User: What chemical problem does this site on the DUF4258 domain-containing protein from Pseudomonadota pose for an antibody Fv?

Target: MIRYDTHAEFQIVRRGIPLAWVEETLASPDETEVKDSKRSFLKCYTERGKMLRVVVRESDPRYVITAYFDRRKPCA

Starting binder: VH: EVQLQESGPGLVKPSQSLSLTCTVTGYSITSKSEWNWLRQLPGNKLEWMGYIDYLGITEYNPSLKRRISITRDTSKNQFFLQLNSVTTEDTATYYCARLQFVDGILMLYWGQGTSVTVSS VL: DIQMTQTTSSLSASLGDRVTISCRASQDISKKLNWYQQKPDGTVKLLIYYADKLFSGVPSRFSGSGSGTDYSLTISNLDQDDIATYFCQQARRDPVTFGGGTKLEIK

Structure prediction before any mutation:
């Protein structure tokens, strides 16, 4: 069961990111990264032309810290 | 109590960059909040410009996306606005503001405001 | 972008009156609507959040209502201290947007 940090869900909704896309990115990422005890799952969404980055706790990858479209990571 | 104070030059020439500082006291900018810049243009036109959140992630108003940069210095508990290539249409009162999440509800708390004129 | 419209740009009323300021969103904002008071000196304070919840320390003569796209702020028993410009603001979707403001004057 995916859990969201208290601010994360409101930020994600306000950013116009469907929660279903967060779930898809966690289940079927195109890329993953680990930094500073956080794990990122990235997935291309053609509709936005950018990679969605979902950041989770490394120790608990079902706990979402935040999600955003990363301006540094365009889709192909 | 939490206070936000804007500072920076009140006069900027066209085509140059506008740089403002928001100094936050009484609360860490790395604690859960979004740290916003807003402006009030002539005719009472309030415009949200963007924020940097407690994780350092930025979101910008699309109307400004190529000209705006919001950064922070966590050691000084400050966050910054840079608006490039200004014109007289950027003359406004600029506010920094805290967006706080309390009990599932988002609330915006404003600084005192600083007037900026863009003029030759 | 969600456009916020306050069709009344200024309003003149007498002490003790009851006034209602309207705000319309271009799409459903699910009560994610705040009201702010801007005093003549530029100071901005939160009055109402989540459409109808009174912020701490705000007099109970202020009230909010609405849902969907249509919202209103009501000020009862107008006081000299209520001379200000009132703005609505949606918090449903980035970019956060504001109404054009309604300036209240007391005759």
């Amino acid at each position: 069961m995916i859990r969201y940090d208290t601010h994360a869900e409101f930020q994600i909704v306000r950013r116009g990111i469907p929660l279903a896309w967060v779930e898809e990115t966690l289940a079927s990422p195109d890329e993953t990264e680990v930094k500073d005890s956080k794990r990122s799952f990235l997935k291309c969404y053609t509709e936005r032309g950018k990679m969605l980055r979902v950041v989770v706790r490394e120790s608990d990858p079902r706990y979402v810290i935040t999600a955003y479209f990363d301006r540094r990571k365009p889709c192909a | 109590e939490v206070q936000l104070q804007e500072s920076g030059p009140g006069l900027v020439k066209p085509s140059q960059s506008l740089s403002l500082t928001c100094t936050v006291t009484g609360y860490s900018i790395t604690s859960k909040s979004e740290w916003n810049w807003l402006r009030q243009l002539p005719g009472n036109k309030l415009e949200w410009m963007g924020y940097i959140d407690y994780l350092g992630i930025t979101e910008y108003n699309p109307s400004l996306k190529r000209r705006i940069s919001i950064t922070r210095d966590t050691s000084k508990n400050q966050f910054f606005l840079q608006l490039n290539s200004v014109t007289t249409e950027d003359t406004a009162t600029y506010y920094c503001a805290r967006l706080q999440f309390v009990d599932g509800i988002l609330m915006l708390y404003w600084g005192q405001g600083t007037s900026v004129t863009v003029s030759s | 972008d969600i456009q916020m419209t306050q069709t009344t740009s200024s309003l003149s009323a007498s002490l003790g009156d009851r006034v209602t300021i309207s705000c319309r969103a271009s799409q459903d904002i699910s009560k994610k609507l705040n009201w702010y008071q801007q005093k003549p000196d530029g100071t901005v304070k939160l009055l109402i959040y989540y459409a109808d919840k009174l912020f701490s320390g705000v007099p109970s003569r202020f009230s909010g209502s609405g849902s969907g796209t249509d919202y209103s702020l009501t000020i009862s028993n107008l006081d000299q201290d209520d001379i200000a410009t009132y703005f609505c603001q949606q918090a449903r979707r980035d970019p956060v947007t504001f109404g054009g403001g309604t300036k209240l004057e007391i005759k």

Model: A helical stretch mixes arginines and glutamine with aromatic rings, beside strands and loops, so a binder must accommodate both charge and nonpolar surface. All structures and outcomes here are computed predictions of the interface, not measurements. H: and L: mark the binder's heavy and light chains, each numbered sequentially; unprefixed residues are the target's.

User: H:Glu34 and H:Asp53 both hydrogen-bond to Gln11, and form salt bridges with Arg14 and Arg15 respectively. Would H:glutamate 34 to alanine with H:aspartate 53 to valine hurt binding?

Model: Yes, it's predicted to hurt badly. The mutant has no reliable pose, probably because neither replacement offers charge or hydrogen bonding.

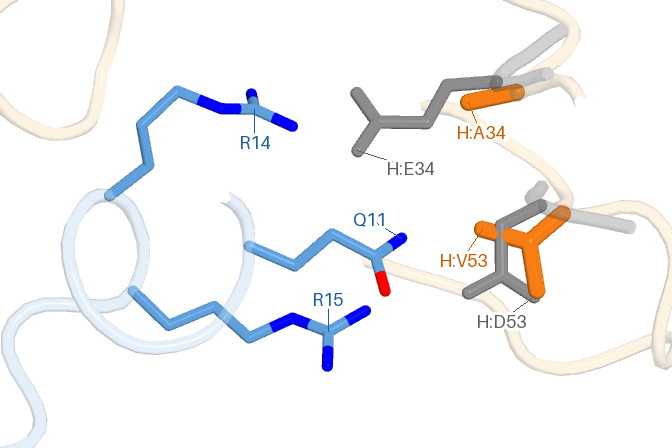
H:glutamate 34 to alanine and H:aspartate 53 to valine, overlaid on the parent pose near Gln11, Arg14 and Arg15, with old side chains gray, new ones orange and target residues blue. Each close-up shows one of several predicted models, with close polar atoms joined by dashes; the text goes by what most predictions agree on, which may be fewer bonds.

User: Good or bad for binding: L:alanine 91 to leucine, where alanine grazes Arg14?

Model: Good, by prediction, and this becomes the parent sequence. Leucine still only grazes Arg14, but H:Leu106 gains contact with Phe10, so the benefit may be indirect.

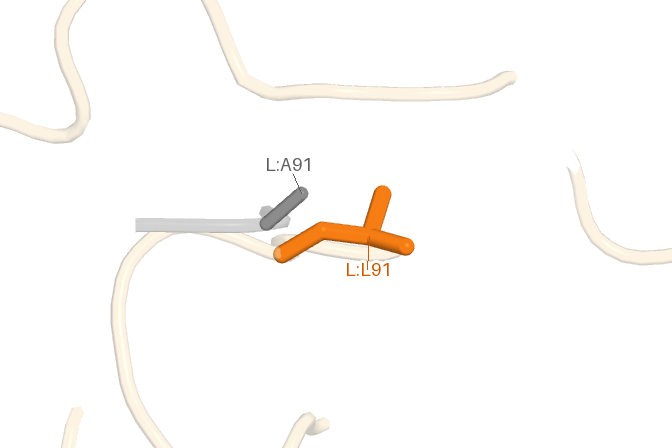
L:alanine 91 to leucine, with no target residue near enough to show.

User: H:Ile57 rests against Thr66 and Tyr68, and H:Tyr60 against Arg71. Does H:isoleucine 57 to phenylalanine with H:tyrosine 60 to arginine improve binding?

Model: No, predicted binding is far worse. Phenylalanine keeps both contacts, but the new arginine sits near Arg71 and may repel it. H:Thr58 loses its hydrogen bonds to Arg71, and H:Glu59 its packing against Arg15.

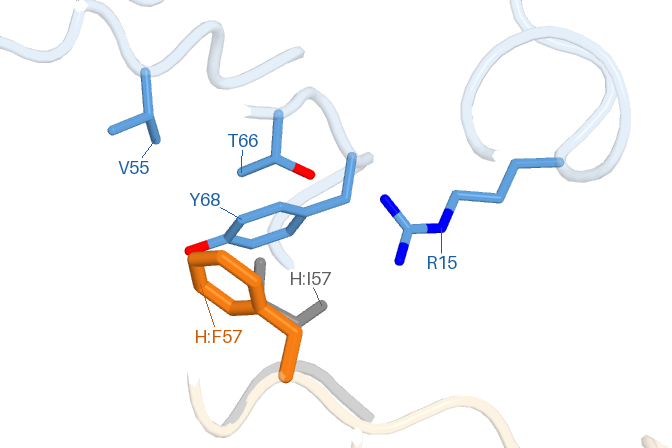
H:isoleucine 57 to phenylalanine, with Arg15, Thr66 and Tyr68.

User: Does H:glutamate 34 to tyrosine with H:tyrosine 60 to aspartate reduce affinity? The originals engage Gln11 and Arg14, and Arg71, respectively.

Model: Yes, it sharply reduces predicted affinity, leaving no dependable pose. An acid intended by chemistry to suit Arg71 evidently cannot make up for the combined loss of a ring and the Arg14 salt bridge.

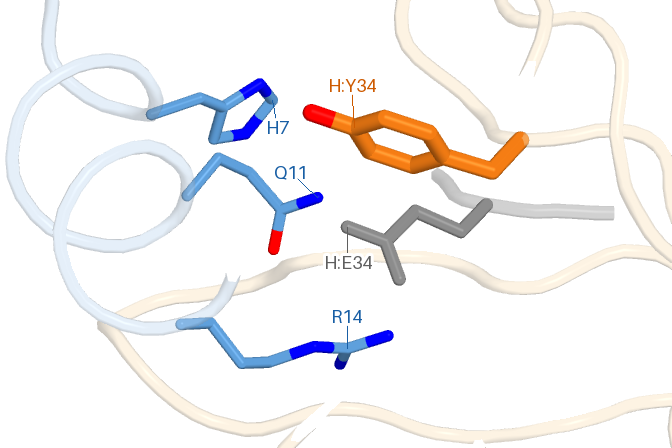
H:glutamate 34 to tyrosine, with His7, Gln11 and Arg14.

User: Can I order H:glutamate 34 to tyrosine with H:leucine 99 to glutamine without worrying about losing binding? The glutamate holds Gln11 and Arg14; the leucine brushes Arg14.

Model: No, predicted binding drops steeply. Tyrosine lies against Gln11, glutamine hydrogen-bonds to Gln11 and Arg14, and H:Tyr51 replaces H:Asp53 in bonding to Gln11. L:Val96 gains Arg14 while H:Ile57 loses Thr66. Neutral contacts seem a poor exchange for the salt bridge.

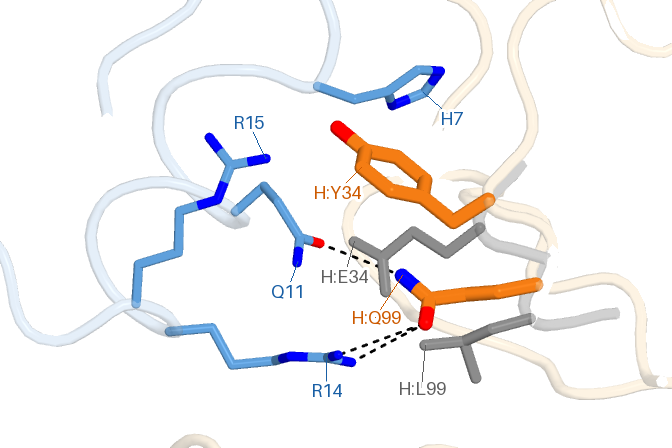
H:glutamate 34 to tyrosine and H:leucine 99 to glutamine, with His7, Gln11, Arg14 and Arg15.

User: Is H:glutamate 34 to asparagine with H:phenylalanine 101 to glycine expected to enhance or reduce affinity? Besides the glutamate's bonds to Gln11 and Arg14, this involves a ring covering His7 and Phe10.

Model: It's expected to reduce it. Asparagine hydrogen-bonds to His7 and Gln11, H:Tyr51 again takes Gln11 from H:Asp53, and glycine hardly reaches Phe10. The lost charge, the lost packing or both could be responsible.

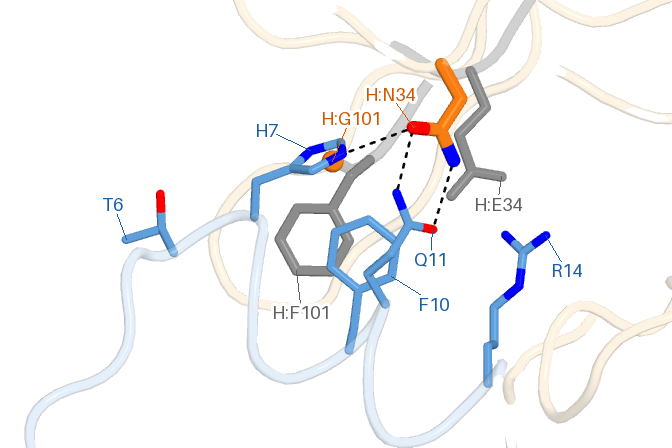
H:glutamate 34 to asparagine and H:phenylalanine 101 to glycine, with His7, Phe10, Gln11 and Arg14.

User: Would H:phenylalanine 101 to leucine with H:isoleucine 105 to serine hurt? The ring contacts His7 and Phe10; the isoleucine has no consistent partner.

Model: No, it's predicted to help, and both substitutions join the parent sequence. Leucine keeps both contacts, suggesting that aliphatic bulk suffices. Serine makes no lasting contact and H:Leu106 loses Phe10, so the contacts don't explain the gain.

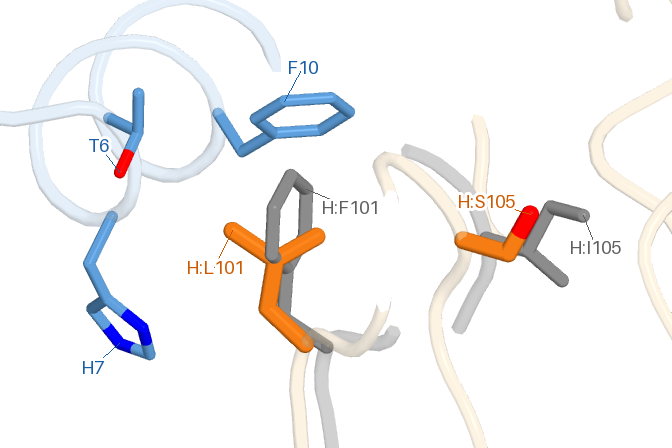
H:phenylalanine 101 to leucine and H:isoleucine 105 to serine, with Thr6, His7 and Phe10.

User: Good or bad: H:aspartate 53 to alanine alone, where aspartate bonds to Gln11 and Arg15?

Model: Very bad, as modelled, with no convincing pose. This single substitution suggests that the carboxylate linking those two residues is an anchor.

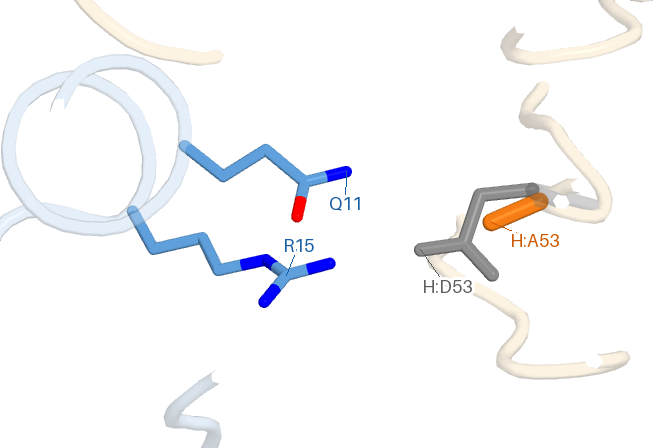
H:aspartate 53 to alanine, overlaid on the parent pose near Gln11 and Arg15.

User: H:Tyr54 leans on His7. Does H:tyrosine 54 to arginine make the binder bind better?

Model: No, it's predicted to bind much worse, and its placement becomes uncertain. A flexible cation probably cannot replace the ring against His7.

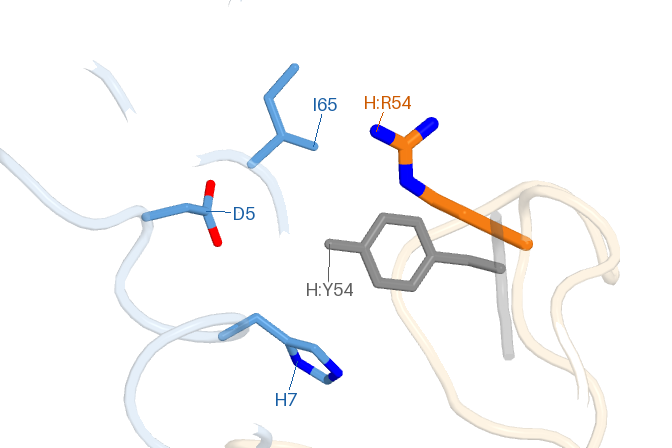
H:tyrosine 54 to arginine, overlaid on the parent pose near Asp5, His7 and Ile65.

User: Does H:isoleucine 57 to valine with L:valine 96 to alanine reduce affinity? The isoleucine touches Thr66 and Tyr68; L:Val96 has no stable contact.

Model: No, it raises predicted affinity, and the parent sequence takes both. The new valine keeps only Tyr68, and alanine stays clear of the target. Smaller side chains may ease the fit, but neither substitution can be credited alone.

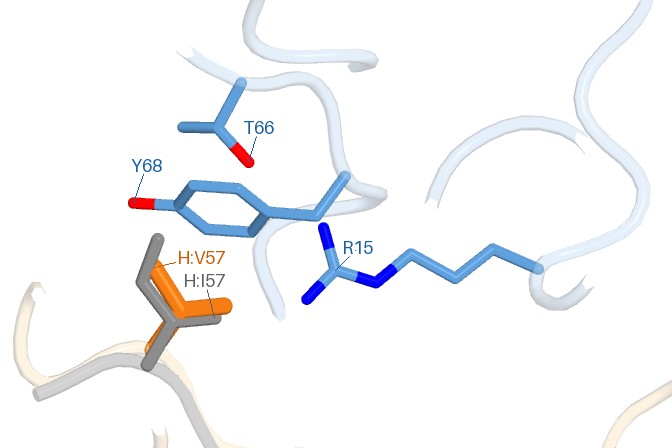
H:isoleucine 57 to valine, with Arg15, Thr66 and Tyr68.

User: L:Leu91 skims Arg14, while L:Asp94 grips it through packing, a salt bridge and a backbone hydrogen bond. Can I safely order L:leucine 91 to arginine with L:aspartate 94 to glutamine?

Model: No, predicted binding falls heavily, and no trustworthy pose emerges. Removing an acid while adding a cation near Arg14 is plausibly the cause.

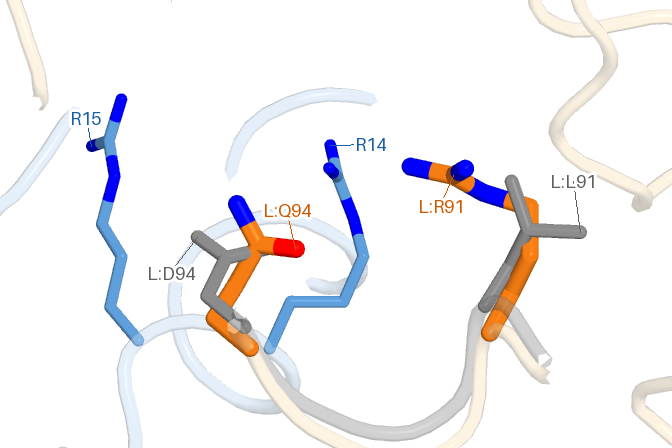
L:leucine 91 to arginine and L:aspartate 94 to glutamine, overlaid on the parent pose near Arg14 and Arg15.

User: H:Glu59 lies along Arg15 and forms a salt bridge with it. Is H:glutamate 59 to threonine expected to be enhancing or reducing?

Model: Strongly reducing, by prediction, with the pose left unresolved. Threonine is short and neutral, so Arg15 seems to need this second acid alongside H:Asp53.

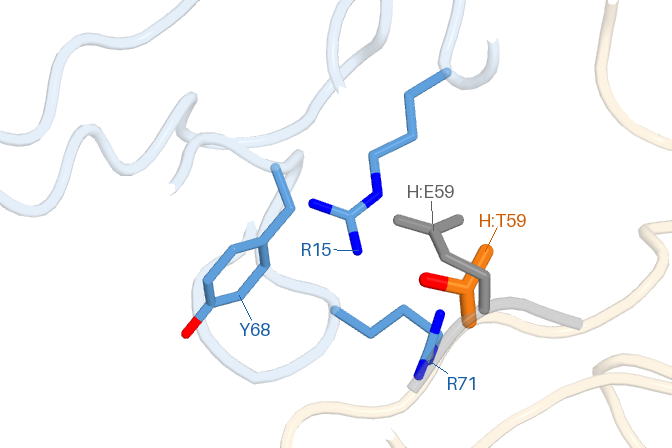
H:glutamate 59 to threonine, overlaid on the parent pose near Arg15, Tyr68 and Arg71.

User: H:Leu55 meets Thr66; L:Arg93 hydrogen-bonds to the Val13 backbone and contacts Arg14 and Gly16. Would H:leucine 55 to threonine with L:arginine 93 to tyrosine hurt?

Model: Yes, it's predicted to hurt greatly, and the mutant cannot be placed reliably. Threonine may cover Thr66 poorly, or tyrosine may not fit; the pair doesn't reveal which.

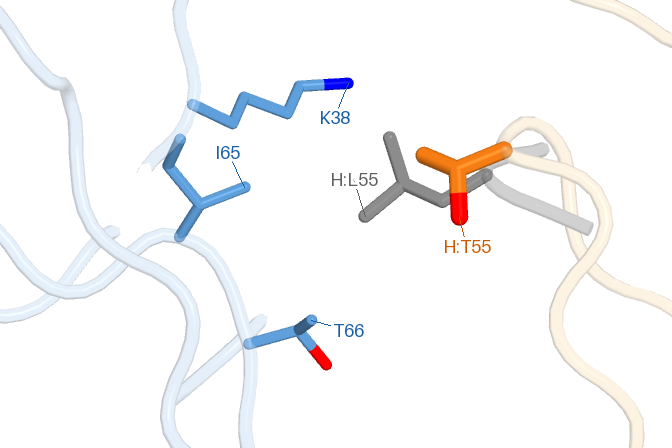
H:leucine 55 to threonine, overlaid on the parent pose near Lys38, Ile65 and Thr66.

User: Good or bad: H:tyrosine 54 to phenylalanine with L:aspartate 94 to serine? The originals engage His7 and Arg14 respectively.

Model: Predicted to be very bad. Phenylalanine keeps His7, but serine retains only the backbone bond to Arg14, and H:Glu59 stops packing against Arg15. The missing salt bridge is the likelier cause, though the tyrosine hydroxyl might matter too.

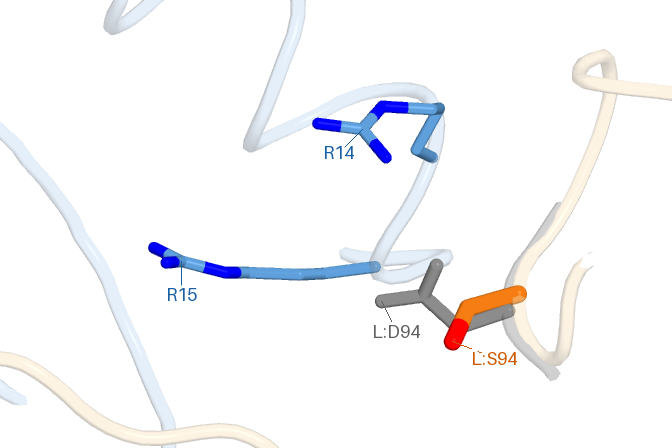
L:aspartate 94 to serine, with Arg14 and Arg15.

User: Does L:arginine 93 to lysine improve binding, given the arginine's contacts with Val13, Arg14 and Gly16?

Model: No, predicted binding stays about the same, and the parent sequence stands. Lysine merely brushes Arg14, while H:Lys32 gains contact with His7. The arginine's bond to Val13 therefore looks dispensable.

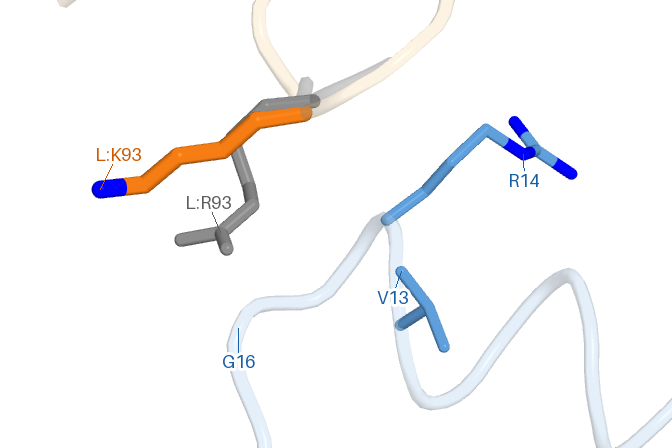
L:arginine 93 to lysine, with Val13, Arg14 and Gly16.

User: Which design comes out best, and what does this target want?

Model: The best carries L:Leu91, L:Ala96, H:Val57, H:Leu101 and H:Ser105. It has a confidently modelled interface and far better predicted binding than the start.

Best design: VH: EVQLQESGPGLVKPSQSLSLTCTVTGYSITSKSEWNWLRQLPGNKLEWMGYIDYLGVTEYNPSLKRRISITRDTSKNQFFLQLNSVTTEDTATYYCARLQLVDGSLMLYWGQGTSVTVSS VL: DIQMTQTTSSLSASLGDRVTISCRASQDISKKLNWYQQKPDGTVKLLIYYADKLFSGVPSRFSGSGSGTDYSLTISNLDQDDIATYFCQQLRRDPATFGGGTKLEIK

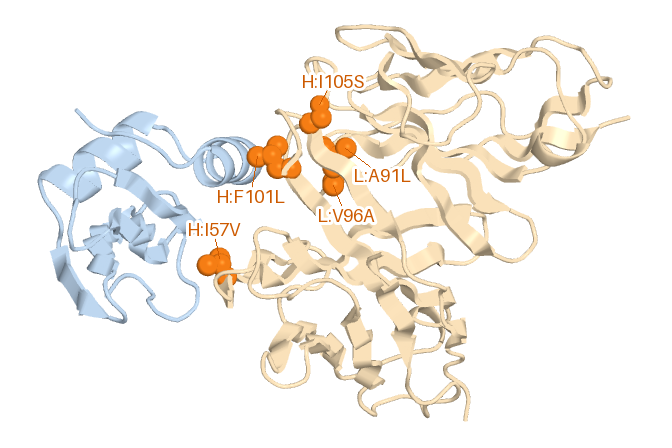
The final complex, with the target pale blue, the binder pale orange and the changed side chains as orange spheres.

The predictions favor acids around the helix's arginines: H:Asp53 and H:Glu59 for Arg15, and H:Glu34 and L:Asp94 for Arg14, although those two are only tested alongside other substitutions. H:Glu34 and H:Asp53 also satisfy Gln11.

Around that core, they favor a ring at H:54 against His7, leucine at H:101 over Thr6, His7 and Phe10, leucine at L:91, and compact valine at H:57 against Tyr68. H:Leu55 on Thr66, H:Thr58 and H:Tyr60 on Arg71, and H:Lys32 paired with Asp5 complete the rim, while L:93 accepts arginine or lysine. They argue against neutralizing the acids, stripping away nonpolar cover, or adding positive charge near His7, Arg14 or Arg71.